# Designing a minibinder against interferon-induced protein with tetratricopeptide repeats 1-like

The target was interferon-induced protein with tetratricopeptide repeats 1-like, from Otophysi.

Target sequence: MSEMSSIQDSLQSKLDQLECHFTWDIKKDDLVLTNILNRLEEQVKLGLGMEQGVARTHCSLGYVKFLLGRKEEALTHLLKSKTLIKENLGVNSDKTLIVTYGNFAWINYHMKNYTECESYLMKLQKINETFSIEPSSVPEVLGEKGWVIISQSDCPDI

Starting binder sequence: SVERLLRVMERLFKEAGEGEFDDLAEKVARAIMEVFMEDKGESDEELYDRVYRAVREVFEEDKDDFDPDPFEDFLDKVFGLIWYLVKIYRFLKQ

Folding the sequences together gives this model.
């Protein structure tokens, strides 16, 4: 029990340092989340959005459905995002997978799948080491962050 | 809104520069916004080219003020964001 609590605290510390939807400090209530969900599902249905948009939209859908309590659907969306990114970018997919892997790690942590959470944290660490990068400064990550802030914010100005 | 997009770009560029290029990040964001405000009904690729040229001009003007390696790293990250910013702008205008 004390050892499990220490493991959870160590995972939480690593998770808090990730760049993904869980760490971008975008608070949403359930009504706003439902509206965002409807827009994201329409984007997938119509093929709208940024380049690689279907894969990115599935990543966002994973996050939103998780917040709405639909955890198995959330994992399915993240898997689709990962598959599409790897199919589209092949050997160049790693930097684009940072956000998707971050969401995978966080969701598995909340579902108490700690082995799977650690697996995704290790994948992220390998990406950082391979490219000698800080995730907070990677254009593929920052571009998605900007897209999320603009298109999915509950800011009344937009 | 125009003010929100400018603030988002400034935030993204400051993060790309890891706090070391904040004044330059603000200058780049304003240059991009000026290009966006010229609404010419052009393709995404043509808008990308105009933004690219405006950003290159800003970096050329200031390149001697900074150590070359960190400056080039910041420059590469900014250029890597341009296409994303063109797409964000088009989303806001539809």
């Amino acid at each position: 029990m004390s050892e499990m609590s220490s493991i959870q605290d160590s995972l939480q510390s690593k998770l808090d340092q990730l760049e993904c939807h869980f760490t971008w400090d975008i608070k949403k209530d359930d009504l706003v989340l439902t509206n965002i969900l409807n827009r994201l599902e329409e984007q997938v249905k119509l093929g709208l959005g940024m380049e690689q948009g279907v894969a990115r939209t599935h990543c966002s859908l994973g996050y939103v459905k998780f917040l709405l309590g639909r955890k198995e659907e959330a994992l399915t969306h993240l898997l689709k995002s990962k598959t599409l990114i790897k199919e589209n970018l092949g050997v160049n997919s790693d930097k684009t997978l940072i956000v998707t892997y971050g969401n995978f790690a966080w969701i598995n942590y909340h579902m108490k799948n700690y082995t799977e959470c650690e697996s995704y944290l290790m994948k992220l660490q390998k990406i950082n080491e391979t490219f000698s990068i800080e995730p907070s400064s990677v254009p593929e990550v920052l571009g998605e962050k900007g897209w999320v802030i603009i298109s999915q914010s509950d800011c009344p100005d937009i | 809104s125009v003010e929100r997009l400018l603030r988002v770009m400034e935030r993204l560029f400051k993060e790309a520069g890891e706090g070391e290029f904040d004044d330059l990040a603000e200058k780049v964001a304003r240059a991009i916004m000026e290009v966006f405000m010229e609404d010419k009904g052009e393709s995404d690729e043509e808008l990308y080219d105009r933004v690219y040229r405006a950003v290159r001009e800003v970096f050329e003007e200031d390149k001697d003020d900074f150590d070359p390696d960190p400056f080039e790293d910041f420059l590469d990250k900014v250029f890597g964001l341009i296409w994303y910013l063109v797409k964000i702008y088009r989303f806001l205008k539809q």

Every structure and outcome here was computed, and none rests on a binding measurement.

## 1. R11Y/L81M

Predicted affinity fell with R11Y/L81M. On the binder's first helix, Arg11 had sat near the target's like-charged Lys145, whereas tyrosine packed against Lys145, Ile149 and Ile158. On the fourth helix, Met81 kept leucine's contacts with target Pro139 and Leu142. These contacts did not explain the decline, and the starting design remained the parent sequence.

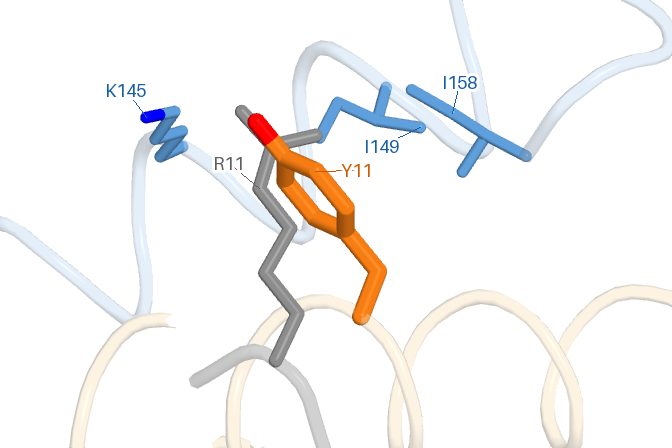
R11Y beside target Lys145, Ile149 and Ile158, with the old side chain gray, the new one orange and the target's residues blue. Dashes in these pictures mark polar contacts in a single prediction; the text follows the consensus of the predictions, so the two can differ.

## 2. S1L/E15W/A16Y

The modelled interface deteriorated sharply with S1L/E15W/A16Y, leaving no reliable pose. Binder Glu15 had packed against target Leu142 and formed a salt bridge with Lys145, while binder Ser1 and Ala16 only grazed the target. Adjacent aromatic rings at 15 and 16 may have crowded the surface around Leu142.

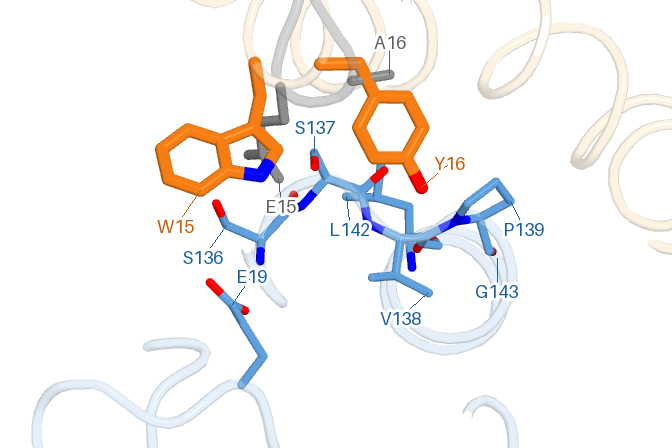
E15W/A16Y laid onto the parent's pose, near target Ser137, Pro139 and Leu142.

## 3. L12M/E15Y

With L12M/E15Y, predicted affinity fell. Binder Leu12 had rested against target Leu142 and Gly146, which methionine only brushed. Tyr15 in the binder still reached target Leu142 but could not form the salt bridge to Lys145. Looser packing, the lost charge pair or both could have been responsible.

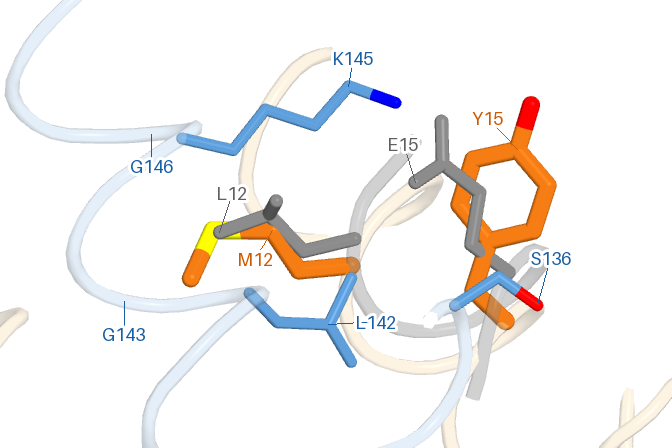
L12M/E15Y with target Leu142, Lys145 and Gly146.

## 4. F91M

F91M alone caused a large fall in predicted affinity. Phe91, late in the binder's fourth helix, had packed against target Trp147 and Ser151. Methionine kept Trp147 but exchanged Ser151 for Gly49. A broad, rigid ring probably covered this patch better than a flexible chain could.

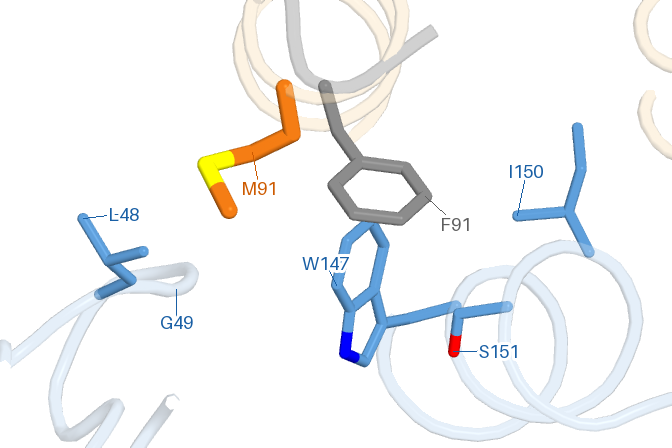
F91M among target Gly49, Trp147 and Ser151.

## 5. L12M/I88W

The L12M/I88W variant had a far poorer modelled interface and could not be placed with confidence. Binder Ile88 had fitted against target Gly146, Trp147 and Ile150. Because L12M had already appeared in a variant that kept a pose, the likelier cause was tryptophan overfilling this site, although that change was not tested alone.

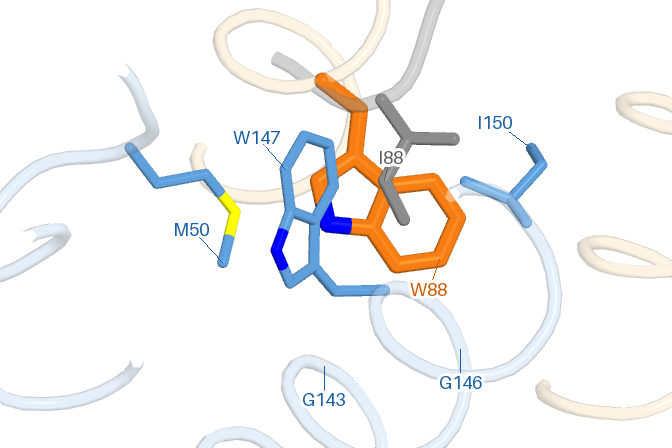
I88W against target Gly146, Trp147 and Ile150.

## 6. R11Q/L12F/G80A

Predicted affinity dropped steeply for R11Q/L12F/G80A, and no dependable pose emerged. Binder Leu12 had lain against target Gly146, and binder Gly80 had just touched target Pro139. Added bulk at either place might have held the helices apart, outweighing any benefit of removing the binder's Arg11 charge from beside target Lys145.

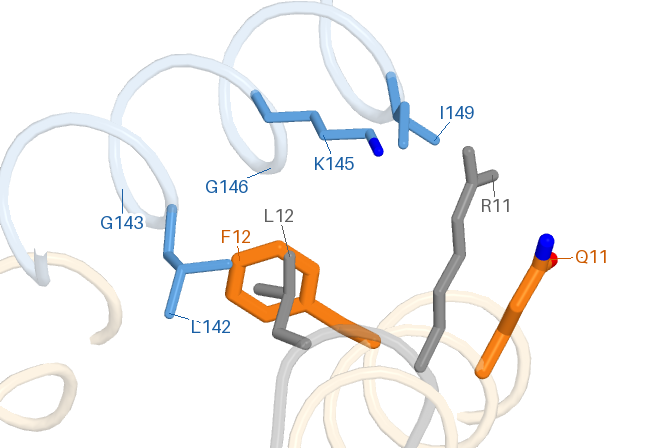
R11Q/L12F near target Leu142, Lys145 and Gly146.

## 7. R4G/K87R

R4G/K87R lowered predicted affinity. Binder Arg4 had hydrogen-bonded to target Ser153 and the Ile149 backbone while packing against Ile150 and Ile158. Glycine gave these up, and new hydrogen bonds from binder Gly4 and Ser1 to the target's Asp157 backbone apparently did not compensate. Arginine at binder position 87 also lost lysine's packing against target Met50, only skimming Gly49 and Trp147.

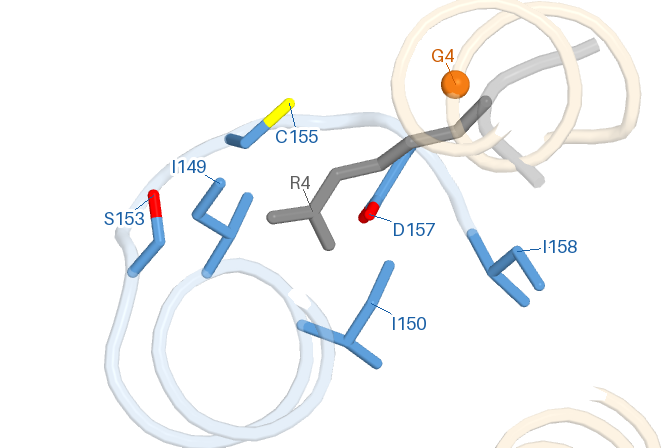
R4G with target Ile149, Ile150, Ser153 and Asp157.

## 8. R4H/I88L/L92D

Under R4H/I88L/L92D the modelled interface deteriorated severely, and the pose became uncertain. All three original binder residues had packed against target Ile150. Aspartate at 92 would have brought a charge to that hydrophobic surface, and histidine at 4 lacked arginine's reach, but the individual effects could not be separated.

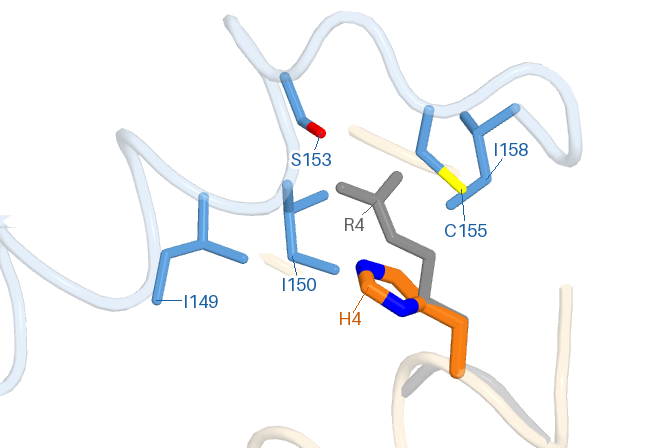
R4H laid onto the parent's pose, beside target Ile149, Ile150 and Ser153.

## 9. E15K/K87E/F91Y

Predicted affinity rose with E15K/K87E/F91Y, and this variant became the parent sequence. Binder Glu87 traded lysine's contact with target Met50 for a salt bridge to Arg56, while binder Trp83 picked up Met50. At binder position 91, tyrosine preserved the ring's contacts with target Trp147 and Ser151 and added Ile150.

Binder Lys15 still packed against target Leu142, but now faced Lys145 with a like charge, so the old salt bridge was dispensable in this combination. The new charge pair and broader aromatic packing were plausible sources of the gain, though neither was isolated.

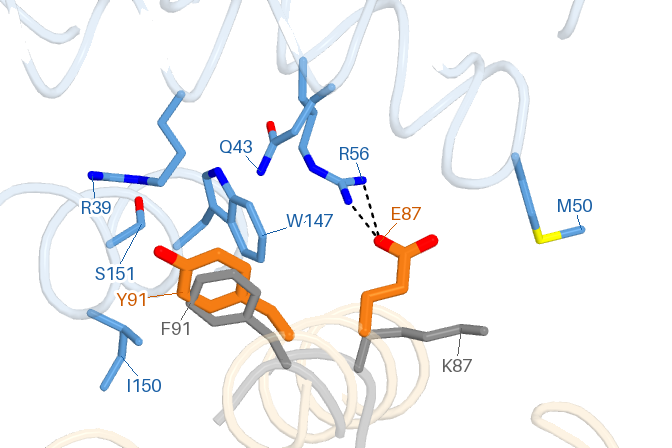
K87E/F91Y with target Met50, Arg56, Trp147, Ile150 and Ser151.

## 10. A16E/L81A/Y91F

A16E/L81A/Y91F brought a fall in predicted affinity. Shortening binder Leu81 to alanine removed its packing against target Pro139 and left only a glancing contact with Leu142. In the binder, Phe91 lost target Ser151, and Glu16 found no steady partner. The pose shifted, and binder Arg4 lost its hydrogen bonds to the target's Ile149 and Ser153 backbones. Leu81 may have helped seat the whole binder.

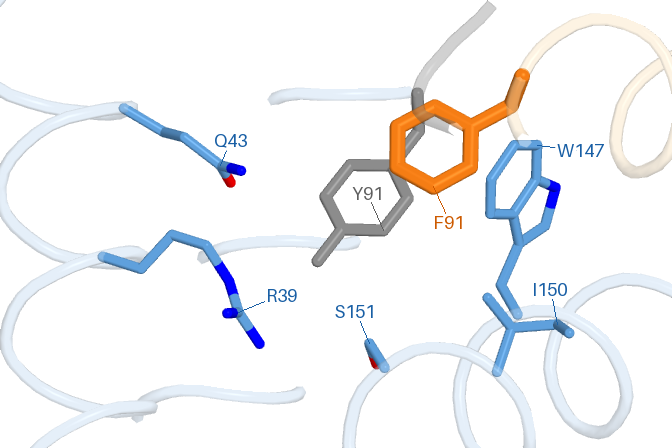
Y91F beside target Trp147, Ile150 and Ser151.

## 11. L81S/E87L

The modelled interface deteriorated with L81S/E87L. The small, polar serine at binder position 81 made no lasting target contact, and leucine at 87 could not keep the salt bridge to target Arg56. The binder adopted a different pose, with its Leu87 against target Leu142, perhaps covering hydrophobic surface that its Leu81 had vacated.

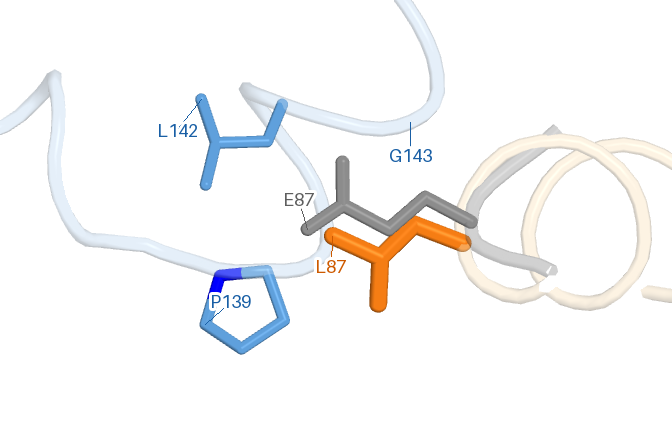
E87L near target Pro139, Leu142 and Gly143, with the old binder laid onto the new pose.

## 12. L5K/K77L/L81W

For L5K/K77L/L81W, predicted affinity fell a long way and no credible pose remained. Leucine at binder position 77 could not reproduce lysine's hydrogen bond to target Ser137, and tryptophan at 81 may have been too large for the space beside target Pro139 and Leu142. L5K also put a charge where the binder had lightly touched target Ile150.

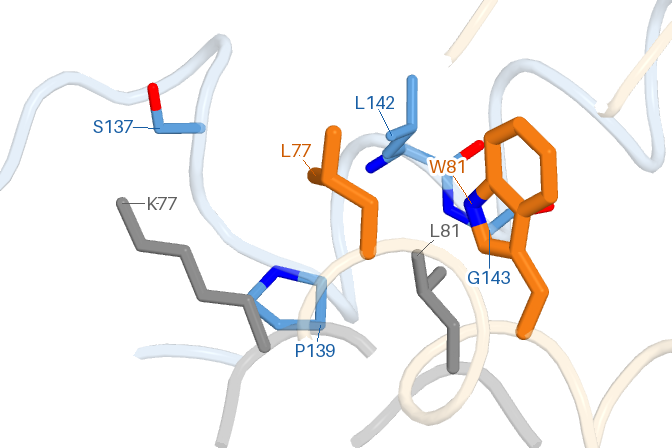
K77L/L81W against target Ser137, Pro139 and Leu142.

## 13. K77Q

The single change K77Q made the modelled interface much worse, with no trustworthy pose. Lys77, on the binder's fourth helix, had hydrogen-bonded to Ser137 in a target loop and packed against Pro139. Glutamine can also donate hydrogen bonds, so polarity alone was evidently not enough here.

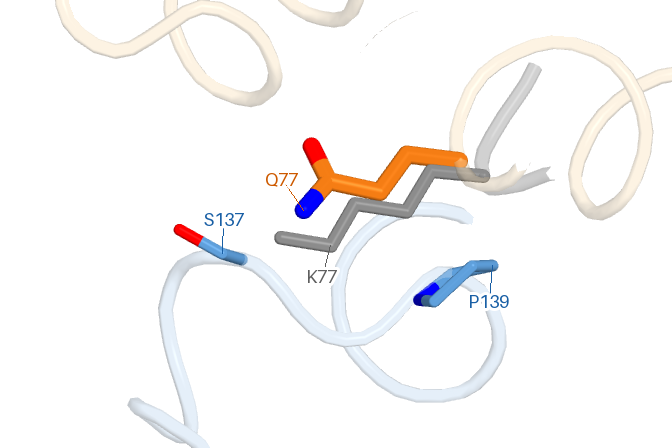
K77Q beside target Ser137 and Pro139.

## 14. R4M/L5E/K77E

A large loss of predicted affinity followed R4M/L5E/K77E, and the binder had no well-defined placement. In the parent sequence, Arg4 had hydrogen-bonded to the backbones of target Ile149, Ile150 and Ser153 and formed a salt bridge with Asp154. Methionine's side chain could do neither. The variant also reversed the charge at binder position 77 and added an acid near target Ile150, so several causes were possible.

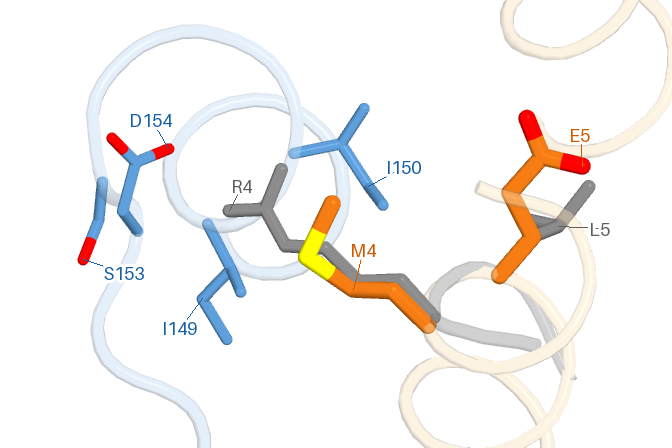
R4M/L5E laid onto the parent's pose, near target Ile149, Ile150, Ser153 and Asp154.

## 15. K77N

Predicted affinity held about steady with K77N, and the parent sequence was retained. Binder Asn77 hydrogen-bonded to the backbone of target Ser137 and kept the packing against Pro139. A positive charge was therefore not essential. Hydrogen-bond geometry may have mattered more, although the contacts did not show why asparagine was tolerated when glutamine was not.

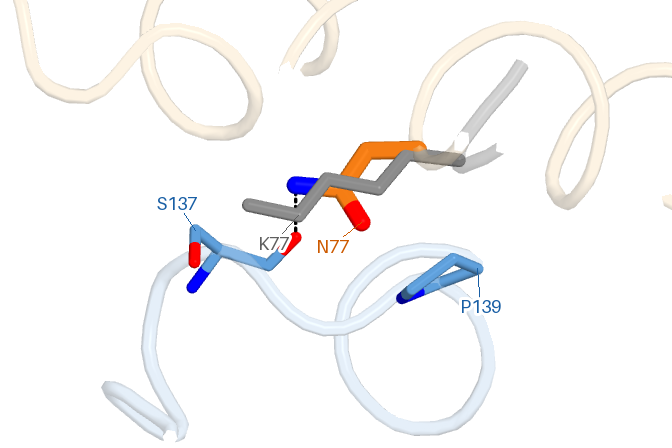
K77N with target Ser137 and Pro139.

## 16. R4Q/L5K/Y84F

R4Q/L5K/Y84F produced a major deterioration of the modelled interface and no convincing pose. Binder Tyr84 had packed against target Glu140 and Gly143, and phenylalanine kept the ring without its hydroxyl. Glutamine at binder position 4 removed the charge that paired with target Asp154, and Lys5 added one near target Ile150. The loss could not be assigned to the hydroxyl alone.

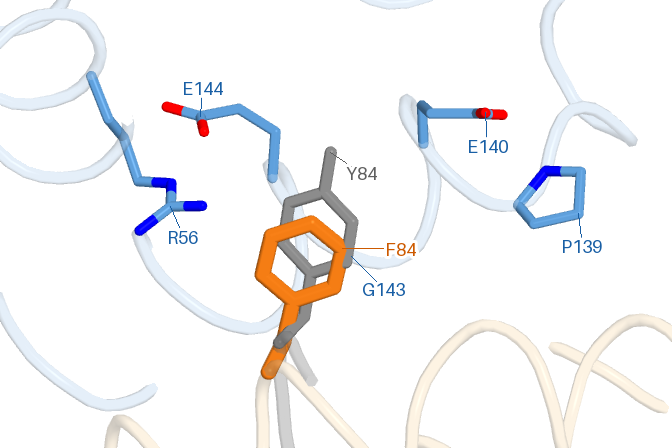
Y84F among target Arg56, Glu140, Gly143 and Glu144.

## 17. Y48H/I88M

The modelled interface improved with Y48H/I88M, which became the new parent sequence. Position 48, on the binder's third helix, made no steady target contact as either residue. Binder Met88 touched the same target residues as isoleucine had: Gly146, Trp147 and Ile150. Its flexible, unbranched chain may have fitted them more closely, but the contacts did not explain the gain, and an indirect effect of His48 remained possible.

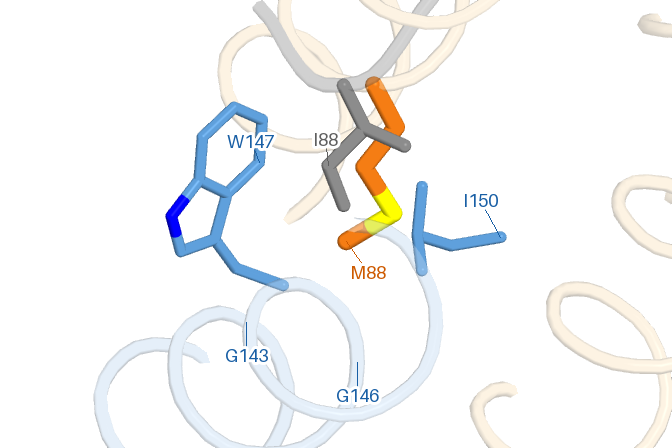
I88M against target Gly146, Trp147 and Ile150.

## 18. R11Y

On its own, R11Y raised predicted affinity, and the change was kept. Binder Arg11 had hydrogen-bonded to the backbone of target Ile158. Tyrosine instead packed against Ile158 and Lys145 and hydrogen-bonded to Lys145, while the like-charge contact between binder Lys15 and target Lys145 disappeared. A neutral ring with a hydroxyl probably suited both the lysine's hydrocarbon stem and its charged tip.

The same change had been part of the poorer first variant. Either L81M had masked its benefit there, or the benefit depended on changes adopted since.

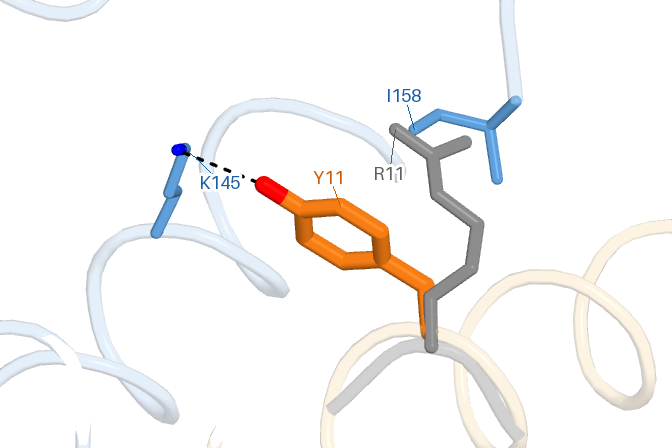
R11Y with target Lys145 and Ile158.

## The final design

Variant 18 was the best overall, with a confidently modelled interface and far higher predicted affinity than the starting design. It carried R11Y/E15K/Y48H/K87E/I88M/F91Y.

Final binder sequence: SVERLLRVMEYLFKKAGEGEFDDLAEKVARAIMEVFMEDKGESDEELHDRVYRAVREVFEEDKDDFDPDPFEDFLDKVFGLIWYLVEMYRYLKQ

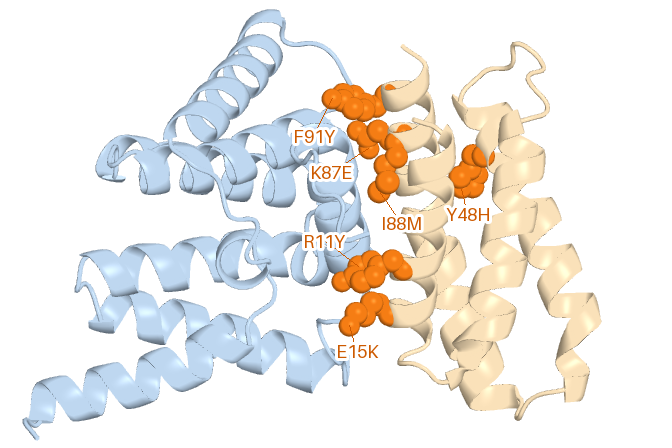
The whole final complex, with the target pale blue, the binder pale orange and the side chains that differ from the start as orange spheres.

## What this target wants from a binder

The predictions favored a binder whose first and fourth helices covered the target helix from Pro139 to Ser151 with moderately sized hydrophobic side chains. In the binder, Leu12 and Leu81 shared target Leu142, Met88 lay across target Gly146, Trp147 and Ile150, and Val8 and Leu92 also met target Ile150. Aromatic rings were favored at binder position 91, against target Trp147, and as tyrosine at 11, against target Lys145. Binder Tyr84 covered target Gly143, though its role was never isolated.

Around this core, the models favored specific polar partners. Binder Arg4 bonded to the target's Ile149 and Ser153 backbones, and every variant replacing it fared worse, always alongside other changes. Binder Glu87 paired with target Arg56. Target Ser137 was held by binder Glu18 and by position 77, where lysine or asparagine served. Binder position 15 needed no salt bridge, and lysine there still packed against target Leu142.

The clearest predicted penalties came from methionine at binder position 91 and glutamine at 77, each tested alone. Combined changes also argued, less directly, against large aromatics at binder positions 12, 15, 16, 81 and 88, small residues at 81, and new charges at 5 or 92 beside target Ile150.